# Substitutions in a minibinder against an archaeal PqqD family protein

The target is a PqqD family protein from Archaea, and the sequence used here may represent a single domain of it.

Target sequence: MTVEIEVPVDHPLNSYRPVRTPVWWGWRGEVGKRCSSPSHTGRPVVLRIEKQFSRFERALARLFRAPKEVRRPLDQMNSLIWELADGQHDFADIVQHLNDAFEEEATPVVERSTAAVRGFVALGVMKLVPEGGAVTWTTEPGQVPQEQSLEPKDPDMDHWS

The binding site centers on a largely hydrophobic helical face of the target, formed by Phe56, Leu60, Ala61, Leu63 and Phe64, with Glu57 alongside. Loops bearing Lys51 to Phe53 and Arg65 to Pro67 flank this face. The site extends over a strand from Val70 to Pro73, which includes Arg71 and Arg72, and onto another helix at Gly119, Ala122 and Leu123.

The binder has 90 residues and meets the site through its second and third helices and adjoining loops.

Starting design: SKELDKAYKKSLKKADEVIDLLGDNFEDPKKFIRDSKKYLKEKYKAIKNAKDKFSKKEREELIKLLIKGFKIMIKKMVGAEVPEVIEILN

The predicted pose of the binder on its target:
């Protein structure tokens, strides 16, 4: 049985749309629990975050064989949050969809959703758009940011077409 | 040399603390740190034993740079995402 979840009026993310920014991402794994939003595939998401190295850091990266990218596999709940962060869902919508799909597993759902969104913002892959604000960037997978040098295909992941 | 050996052992211990701090979502950074520890151990031993190629002063400078580079790379891979990593490695 699924109940309506109320986000407190004074919650820091209330009235915001968490919106993913352009980054390479795709799916790895099978469909799991799904919410009713068409934005949600139910598949685990993997982010590919390109690391930017200074001139000195490039030399160190060669010595330690540091990768140019970090792959961030998301669990099923964080994958839901990521996929719904398409500019069409505010924070309260995302919380409700997470609860509808995962029920008891998502408890405490507001705190879990808050931590995930803050984590994505801290990584630089998500922005908070205020009510009425415009999203001036693409949220679709498969858009290659002009400044990224990562290969668009990864044999370990399903990619957009 | 005793001071450098202490710094080396401390750096390995701090790297273990960082690994323990990281959660399940940090698969790639954990692997990088473990691989970097193996590299540090290998090169530390190789540099210490390279008396036929480098003077004592040269070997000590190489070890200092190696330890410093190790910490810098860990901070780069996870420091922005987990600020506590910076504190551990300082």
């Amino acid at each position: 049985m699924t109940v309506e979840i109320e986000v407190p009026v004074d919650h820091p993310l209330n009235s915001y749309r968490p919106v993913r920014t352009p980054v390479w991402w795709g799916w790895r794994g099978e469909v799991g629990k799904r919410c009713s939003s068409p934005s949600h595939t139910g598949r685990p998401v993997v982010l590919r975050i390109e690391k930017q190295f200074s001139r000195f850091e490039r030399a160190l990266a060669r010595l330690f064989r540091a990768p140019k990218e970090v792959r961030r596999p998301l669990d099923q709940m964080n994958s839901l949050i990521w996929e719904l962060a398409d500019g069409q869902h505010d924070f309260a919508d995302i919380v409700q969809h997470l609860n509808d799909a995962f029920e008891e597993e998502a408890t405490p759902v507001v705190e879990r959703s808050t931590a995930a969104v803050r984590g994505f913002v801290a990584l630089g892959v998500m922005k908070l758009v205020p009510e009425g604000g415009a999203v001036t960037w693409t949220t679709e997978p498969g858009q290659v940011p002009q400044e990224q040098s990562l290969e668009p295909k990864d044999p370990d992941m399903d990619h957009w077409s | 040399s005793k001071e450098l050996d202490k710094a080396y052992k401390k750096s390995l211990k701090k790297a273990d603390e960082v690994i323990d701090l990281l959660g399940d979502n940090f698969e790639d950074p954990k692997k990088f740190i473990r691989d970097s520890k193996k590299y540090l151990k290998e090169k530390y031993k190789a540099i210490k034993n390279a008396k036929d190629k480098f003077s004592k002063k040269e070997r000590e400078e190489l070890i200092k740079l190696l330890i410093k580079g190790f910490k810098i790379m860990i901070k780069k891979m996870v420091g922005a995402e987990v600020p506590e990593v910076i504190e551990i490695l300082n």

All structures and outcomes below are computational predictions, and none has been confirmed by experiment. Each candidate is made from the current lead, meaning the best design so far, and is compared with it.

## Phe26Tyr

Binder Phe26 lies in the loop before helix 2 and rests against target Arg72. With tyrosine in its place, predicted affinity increases, and the candidate becomes the current lead.

Tyr26 keeps the contact with Arg72 and adds a hydrogen bond to it. The likely advantage is that the ring can still lie along the arginine while the hydroxyl offers it a polar partner.

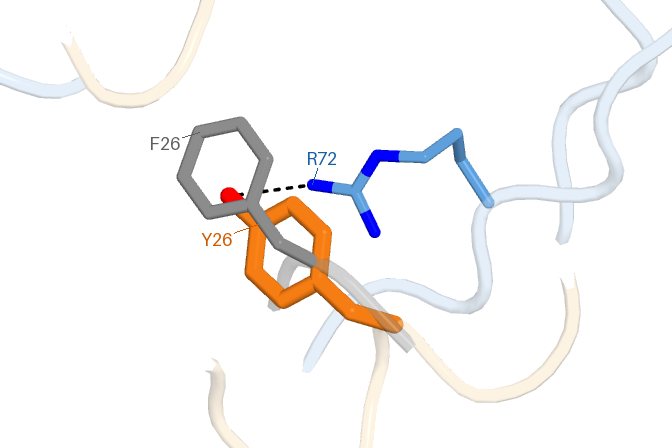
Phe26Tyr beside target Arg72, with the old side chain in gray, the new one in orange and target residues in blue. These views use one predicted model apiece and draw its polar contacts as dashes; only those that persist from model to model count as bonds in the text.

## Asn25Gly and Tyr39Arg

In the same binder loop, Asn25 makes a backbone hydrogen bond to target Arg72 and touches Pro73. Tyr39, on binder helix 2, lies against target Leu63 and Phe64. The double substitution comes out ahead in the prediction, and both changes are carried forward.

Gly25 only grazes the target strand in this model. Arg39 contacts target Phe64 and Arg65, while binder Lys43 picks up Leu63. Glycine may let the loop settle more easily, and the long arginine and lysine side chains may cover the edge of the hydrophobic face. However, Arg39 also brings a like charge close to Arg65, and neither substitution can be credited alone.

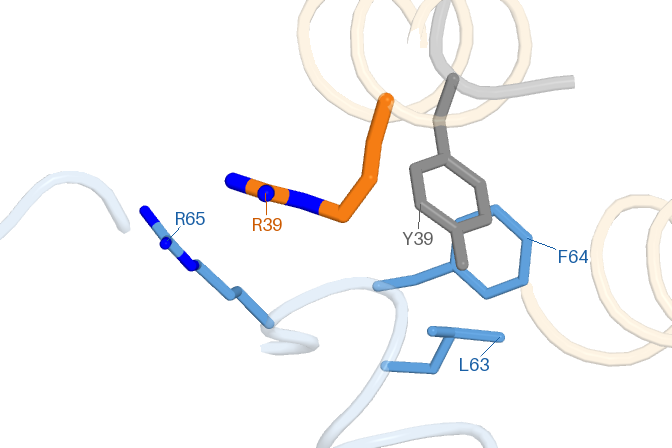
Tyr39Arg with target Leu63, Phe64 and Arg65.

## Gly69Ile

Gly69, on binder helix 3, makes only marginal contact with target Leu60 and Phe64. Predicted affinity falls sharply when it becomes isoleucine, so the current lead stands.

The candidate cannot be placed on the target with confidence, leaving no new contacts to interpret. Glycine may allow the helices to approach closely, in a space that cannot accommodate a side chain branched so near the backbone.

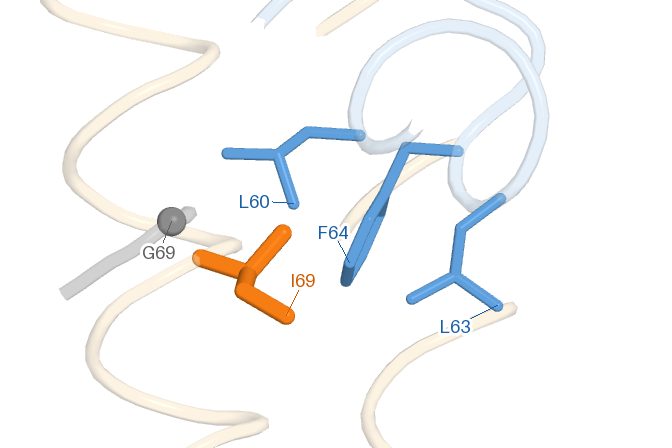
Gly69Ile with target Leu60, Leu63 and Phe64.

## Ser36Leu

Ser36 sits on binder helix 2, just within reach of target Phe64. The leucine candidate comes out far behind in the prediction and is set aside.

Leu36 does contact Phe64, but binder Phe32 loses its own contact with that ring. The larger side chain probably competes for a surface that is already well covered, displacing an aromatic neighbor.

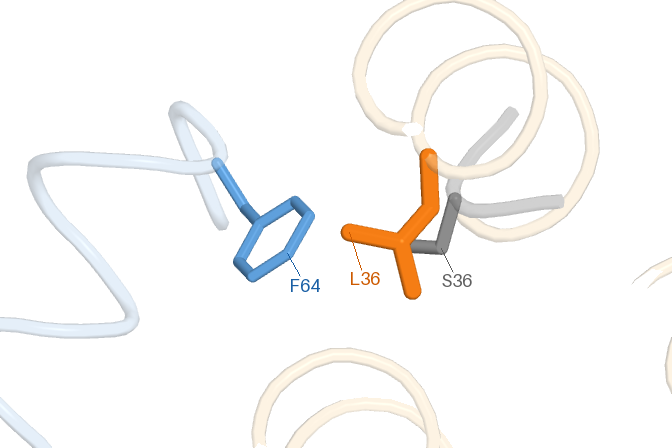
Ser36Leu beside target Phe64.

## Gly69Phe

Binder Gly69, at the fringe of target Leu60 and Phe64, is here replaced by phenylalanine. Predicted affinity decreases, though less severely than with isoleucine, and glycine stays.

Phe69 reaches target Phe56 and Leu60, and binder Gly25 makes a backbone hydrogen bond to Arg72. Meanwhile, binder Lys43 loses target Leu63 and binder Met73 loses target Glu57. The ring seems able to swing toward a hydrophobic surface, but both substitutions suggest that bulk here disturbs the fit of the helix.

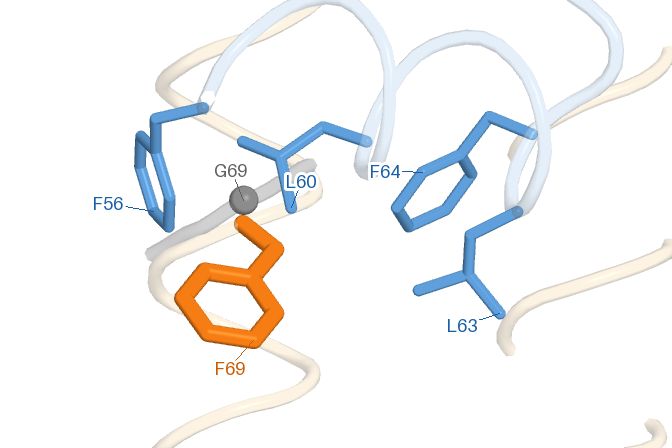
Gly69Phe with target Phe56, Leu60, Leu63 and Phe64.

## Ala80Pro

Ala80, in the binder loop after helix 3, touches target Ala122. Proline at this position is expected to help, and the candidate takes over as the current lead.

Pro80 merely brushes Ala122 and Leu123, so its own contacts do not explain the gain. Proline restricts the backbone and may hold the loop in a suitable shape. In this lead, the neighboring binder Glu81 forms a salt bridge with target Arg72, whereas its partner in the starting design is Lys51.

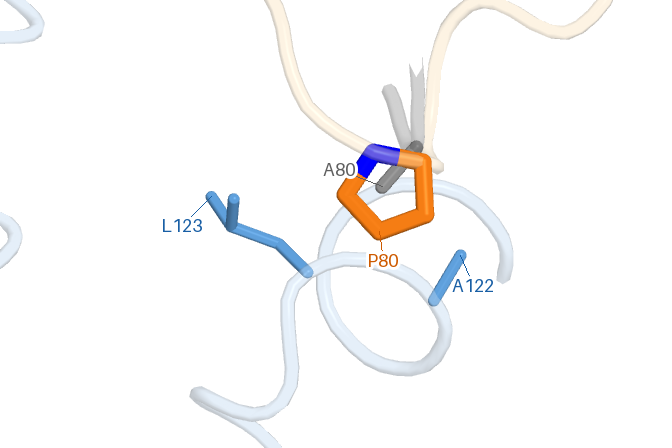
Ala80Pro with target Ala122 and Leu123.

## Met77Tyr

Met77, on binder helix 3, lies among target Lys51, Phe53, Ala66 and Pro67 and makes a backbone hydrogen bond to Lys51. Tyrosine brings a large drop in predicted affinity and is not kept.

Tyr77 still touches Lys51 and Pro67 and reaches Val70, but the hydrogen bond and the contacts with Phe53 and Ala66 are gone. A flexible methionine probably follows this recess between the target loops better than a rigid ring tipped with a hydroxyl.

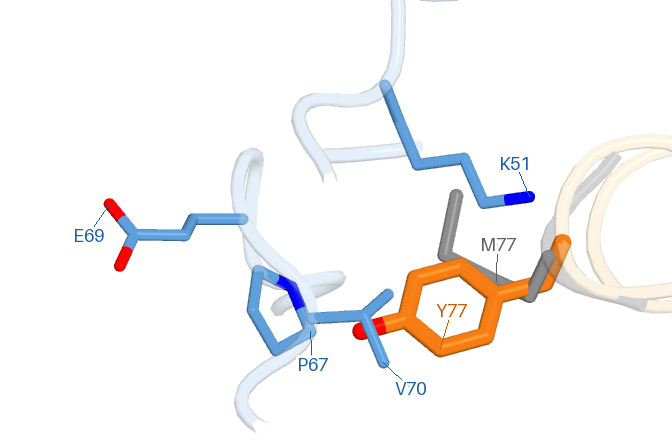
Met77Tyr with target Lys51, Pro67, Glu69 and Val70, the old binder superimposed on the new pose.

## Glu81Ile

Besides its salt bridge with target Arg72, binder loop residue Glu81 contacts Gly119 and Leu123. Isoleucine is expected to hurt considerably, and the current lead is unchanged.

No reliable placement of the binder emerges. Isoleucine cannot pair with the charge of Arg72, and losing that pairing plausibly unsettles this end of the interface.

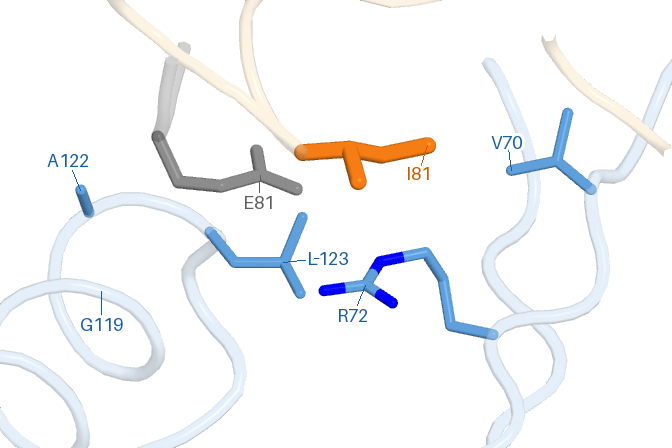
Glu81Ile with target Val70, Arg72, Gly119, Ala122 and Leu123, the variant superimposed on the earlier design's pose.

## Phe32Met and Glu81Leu

Phe32, on binder helix 2, covers target Phe64, Ala66 and Pro67, while binder Glu81 pairs with Arg72 and touches Gly119 and Leu123. With both replaced, predicted affinity decreases steeply, and neither substitution is retained.

The modelled position of the binder is again too uncertain to read. The candidate gives up an aromatic ring and a salt bridge together, so the loss cannot be divided between them.

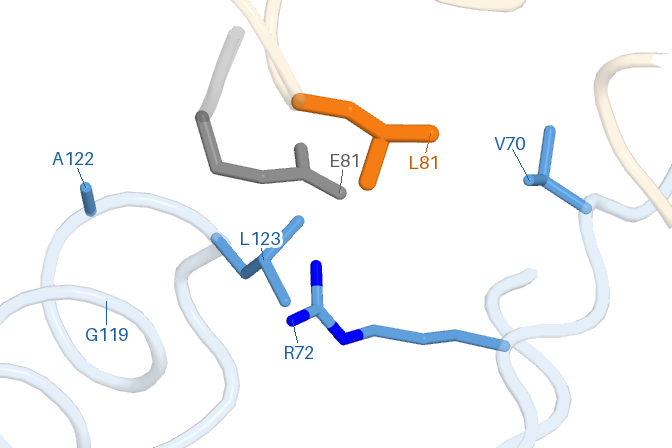
Glu81Leu with target Val70, Arg72, Gly119, Ala122 and Leu123.

## Gly25Ile and Arg39Trp

In the current lead, binder Gly25 makes a backbone hydrogen bond to target Arg72, and binder Arg39 lies against Phe64 and the like-charged Arg65. This pair of substitutions finishes well behind in the prediction and is dropped.

Ile25 touches target Pro73 but lacks the hydrogen bond. Trp39 contacts Leu63 and Phe64, and binder Met73 also gains Phe64. Added hydrophobic contact and relief of the charge repulsion are thus not enough. Isoleucine may distort the loop, or tryptophan may crowd the helical face.

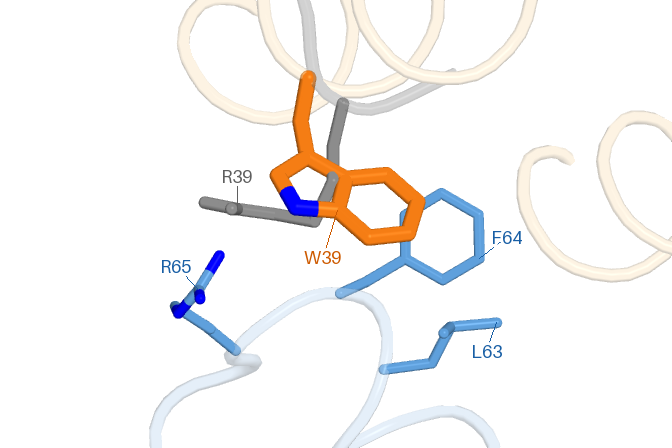
Arg39Trp with target Leu63, Phe64 and Arg65.

## Asp28Ala

Asp28, early in binder helix 2, touches target Val70 and engages Arg71 through both a salt bridge and a hydrogen bond to its backbone. On substitution with alanine, predicted affinity falls a long way, so aspartate remains.

Ala28 leaves the strand and lies loosely near target His159 and Trp160, while binder Met73 gains contact with Phe64. These changes suggest an altered pose. The carboxylate probably fixes the binder against the strand, which a methyl group cannot do.

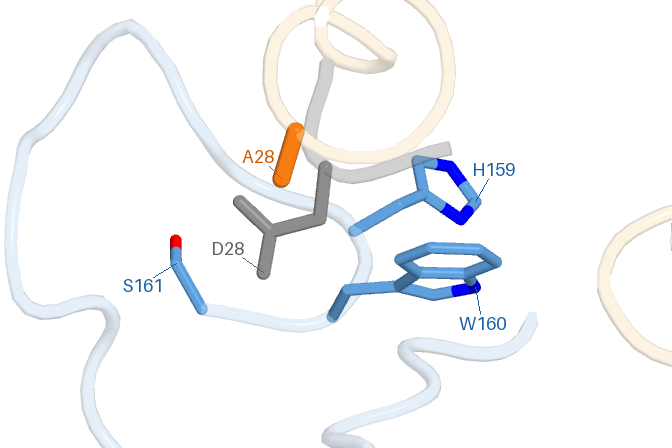
Asp28Ala with target His159, Trp160 and Ser161, the old binder superimposed on the new pose.

## Met77Phe and Pro80Lys

Binder Met77 occupies the recess by target Lys51, Phe53, Ala66 and Pro67, and binder Pro80 skims Ala122 and Leu123. The candidate carrying phenylalanine and lysine comes out behind in the prediction and does not replace the current lead.

Phe77 keeps the same neighbors and adds Val70 but, like tyrosine, loses the backbone hydrogen bond to Lys51. Lys80 scarcely reaches Ala122, and binder Glu81 loses target Gly119. A ring at position 77, a looser loop without proline, or both could be responsible.

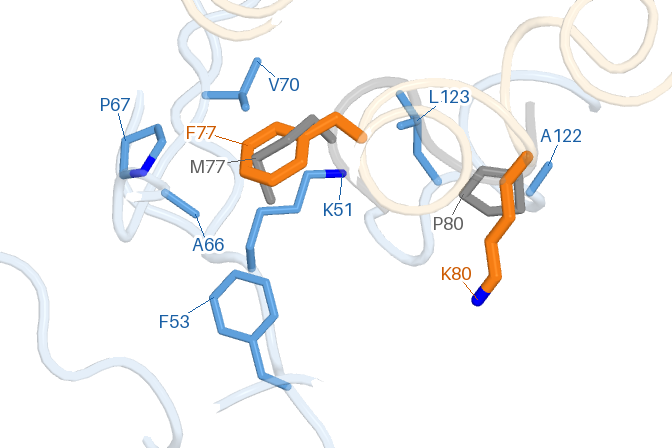
Met77Phe and Pro80Lys with target Lys51, Phe53, Ala66, Pro67, Val70, Ala122 and Leu123.

## Glu81Leu

This candidate changes only binder Glu81, the partner of target Arg72, Gly119 and Leu123. Predicted affinity decreases greatly, and glutamate is retained.

Leu81 touches Arg72 and Leu123 without a salt bridge. Farther away, binder Asp28 slips from its close contact with target Val70 and Arg71, and binder Phe32 loses Phe64. Together with the isoleucine result, this suggests that the charge pair helps orient the whole binder. Because leucine alone is so costly, the earlier double substitution says little about Phe32Met.

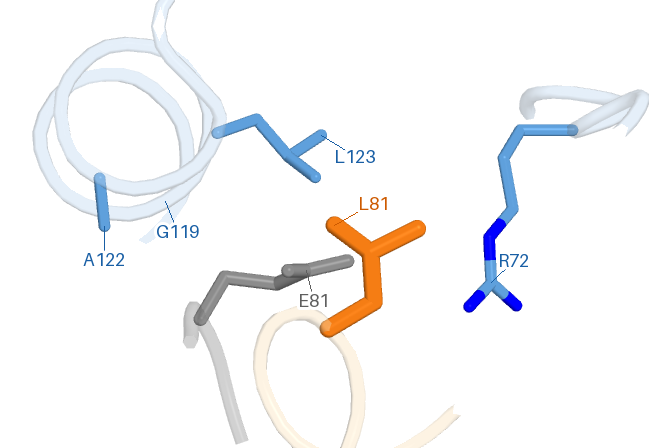
Glu81Leu with target Arg72, Gly119, Ala122 and Leu123.

## Ser36Ala and Leu65Phe

Binder Ser36 lightly touches target Phe64, and Leu65, on binder helix 3, has no consistent target contact. With both substituted, predicted affinity is essentially unchanged, and the current lead stays in place.

Ala36 remains at the margin of Phe64, while Phe65 reaches target Phe56 and Leu60. The extra contact brings no net gain, although opposing effects could be cancelling. Alanine appears to be tolerated at position 36 where leucine is not, consistent with limited room.

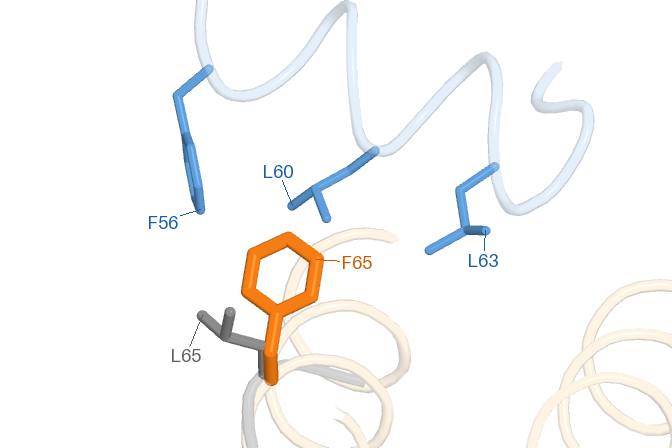
Leu65Phe with target Phe56, Leu60 and Leu63.

## Pro29Ser and Leu40Gln

On binder helix 2, Pro29 rests on target Val70 and Leu40 makes slight contact with Phe64. Together, the two polar substitutions are expected to hurt, and neither is adopted.

Ser29 largely withdraws from Val70, and Gln40 stays peripheral to Phe64. Binder Tyr26, Asp28 and Met73 gain contacts with target Pro73, Leu150 and Ala66, respectively. However, Arg72 loses both its hydrogen bond with Tyr26 and its salt bridge with binder Glu81, which also leaves Gly119. Proline may position the start of the helix, or leucine may support the binder's fold; the two effects are not separated.

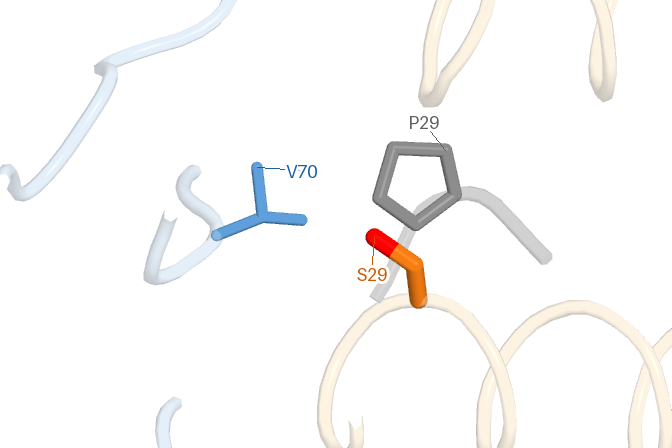
Pro29Ser beside target Val70.

## The final design

The best design overall carries Asn25Gly, Phe26Tyr, Tyr39Arg and Ala80Pro. It comes out far ahead of the starting design in the prediction, and its interface is modelled with confidence.

Final sequence: SKELDKAYKKSLKKADEVIDLLGDGYEDPKKFIRDSKKRLKEKYKAIKNAKDKFSKKEREELIKLLIKGFKIMIKKMVGPEVPEVIEILN

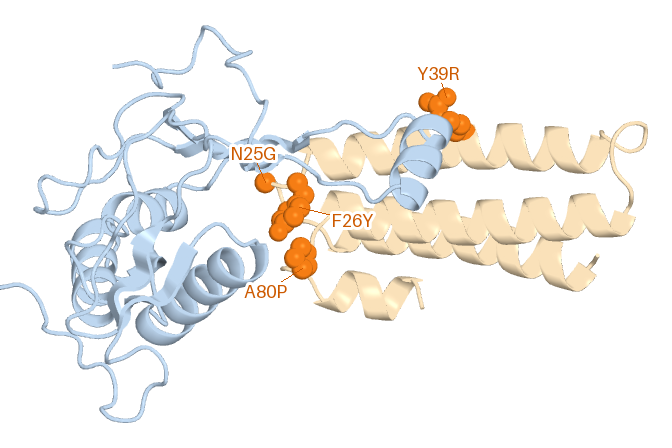
The final complex, with the target in pale blue, the binder in pale orange and the side chains that differ from the start as orange spheres.

## What the predictions favor against this target

At the target strand, the predictions favor polar partners for the arginines. Binder Asp28 engages Arg71, while Glu81, Tyr26 and the Gly25 backbone converge on Arg72. Acidic side chains suit positions 28 and 81, and a ring that can hydrogen bond suits position 26. Proline is favored at position 80, probably for its effect on loop shape.

Across the helical face and its flanking loops, the predictions favor a close hydrophobic fit. Binder Phe32, Leu66 and Phe70 surround target Phe64, Ile72 and Met73 cover Leu60, and Pro29 meets Val70. Arg39 and Lys43 line the edge of the face. Binder Lys76 forms a salt bridge with target Glu57 and, along with the flexible Met77, a backbone hydrogen bond to Lys51. Many of these residues are never varied alone, so their importance is inferred from the modelled contacts.

The changes to avoid are bulk at positions 36 and 69, aromatic rings at position 77, and nonpolar replacements for either acid. On this site, added hydrophobic contact is not predicted to repay the loss of an existing hydrogen bond or salt bridge.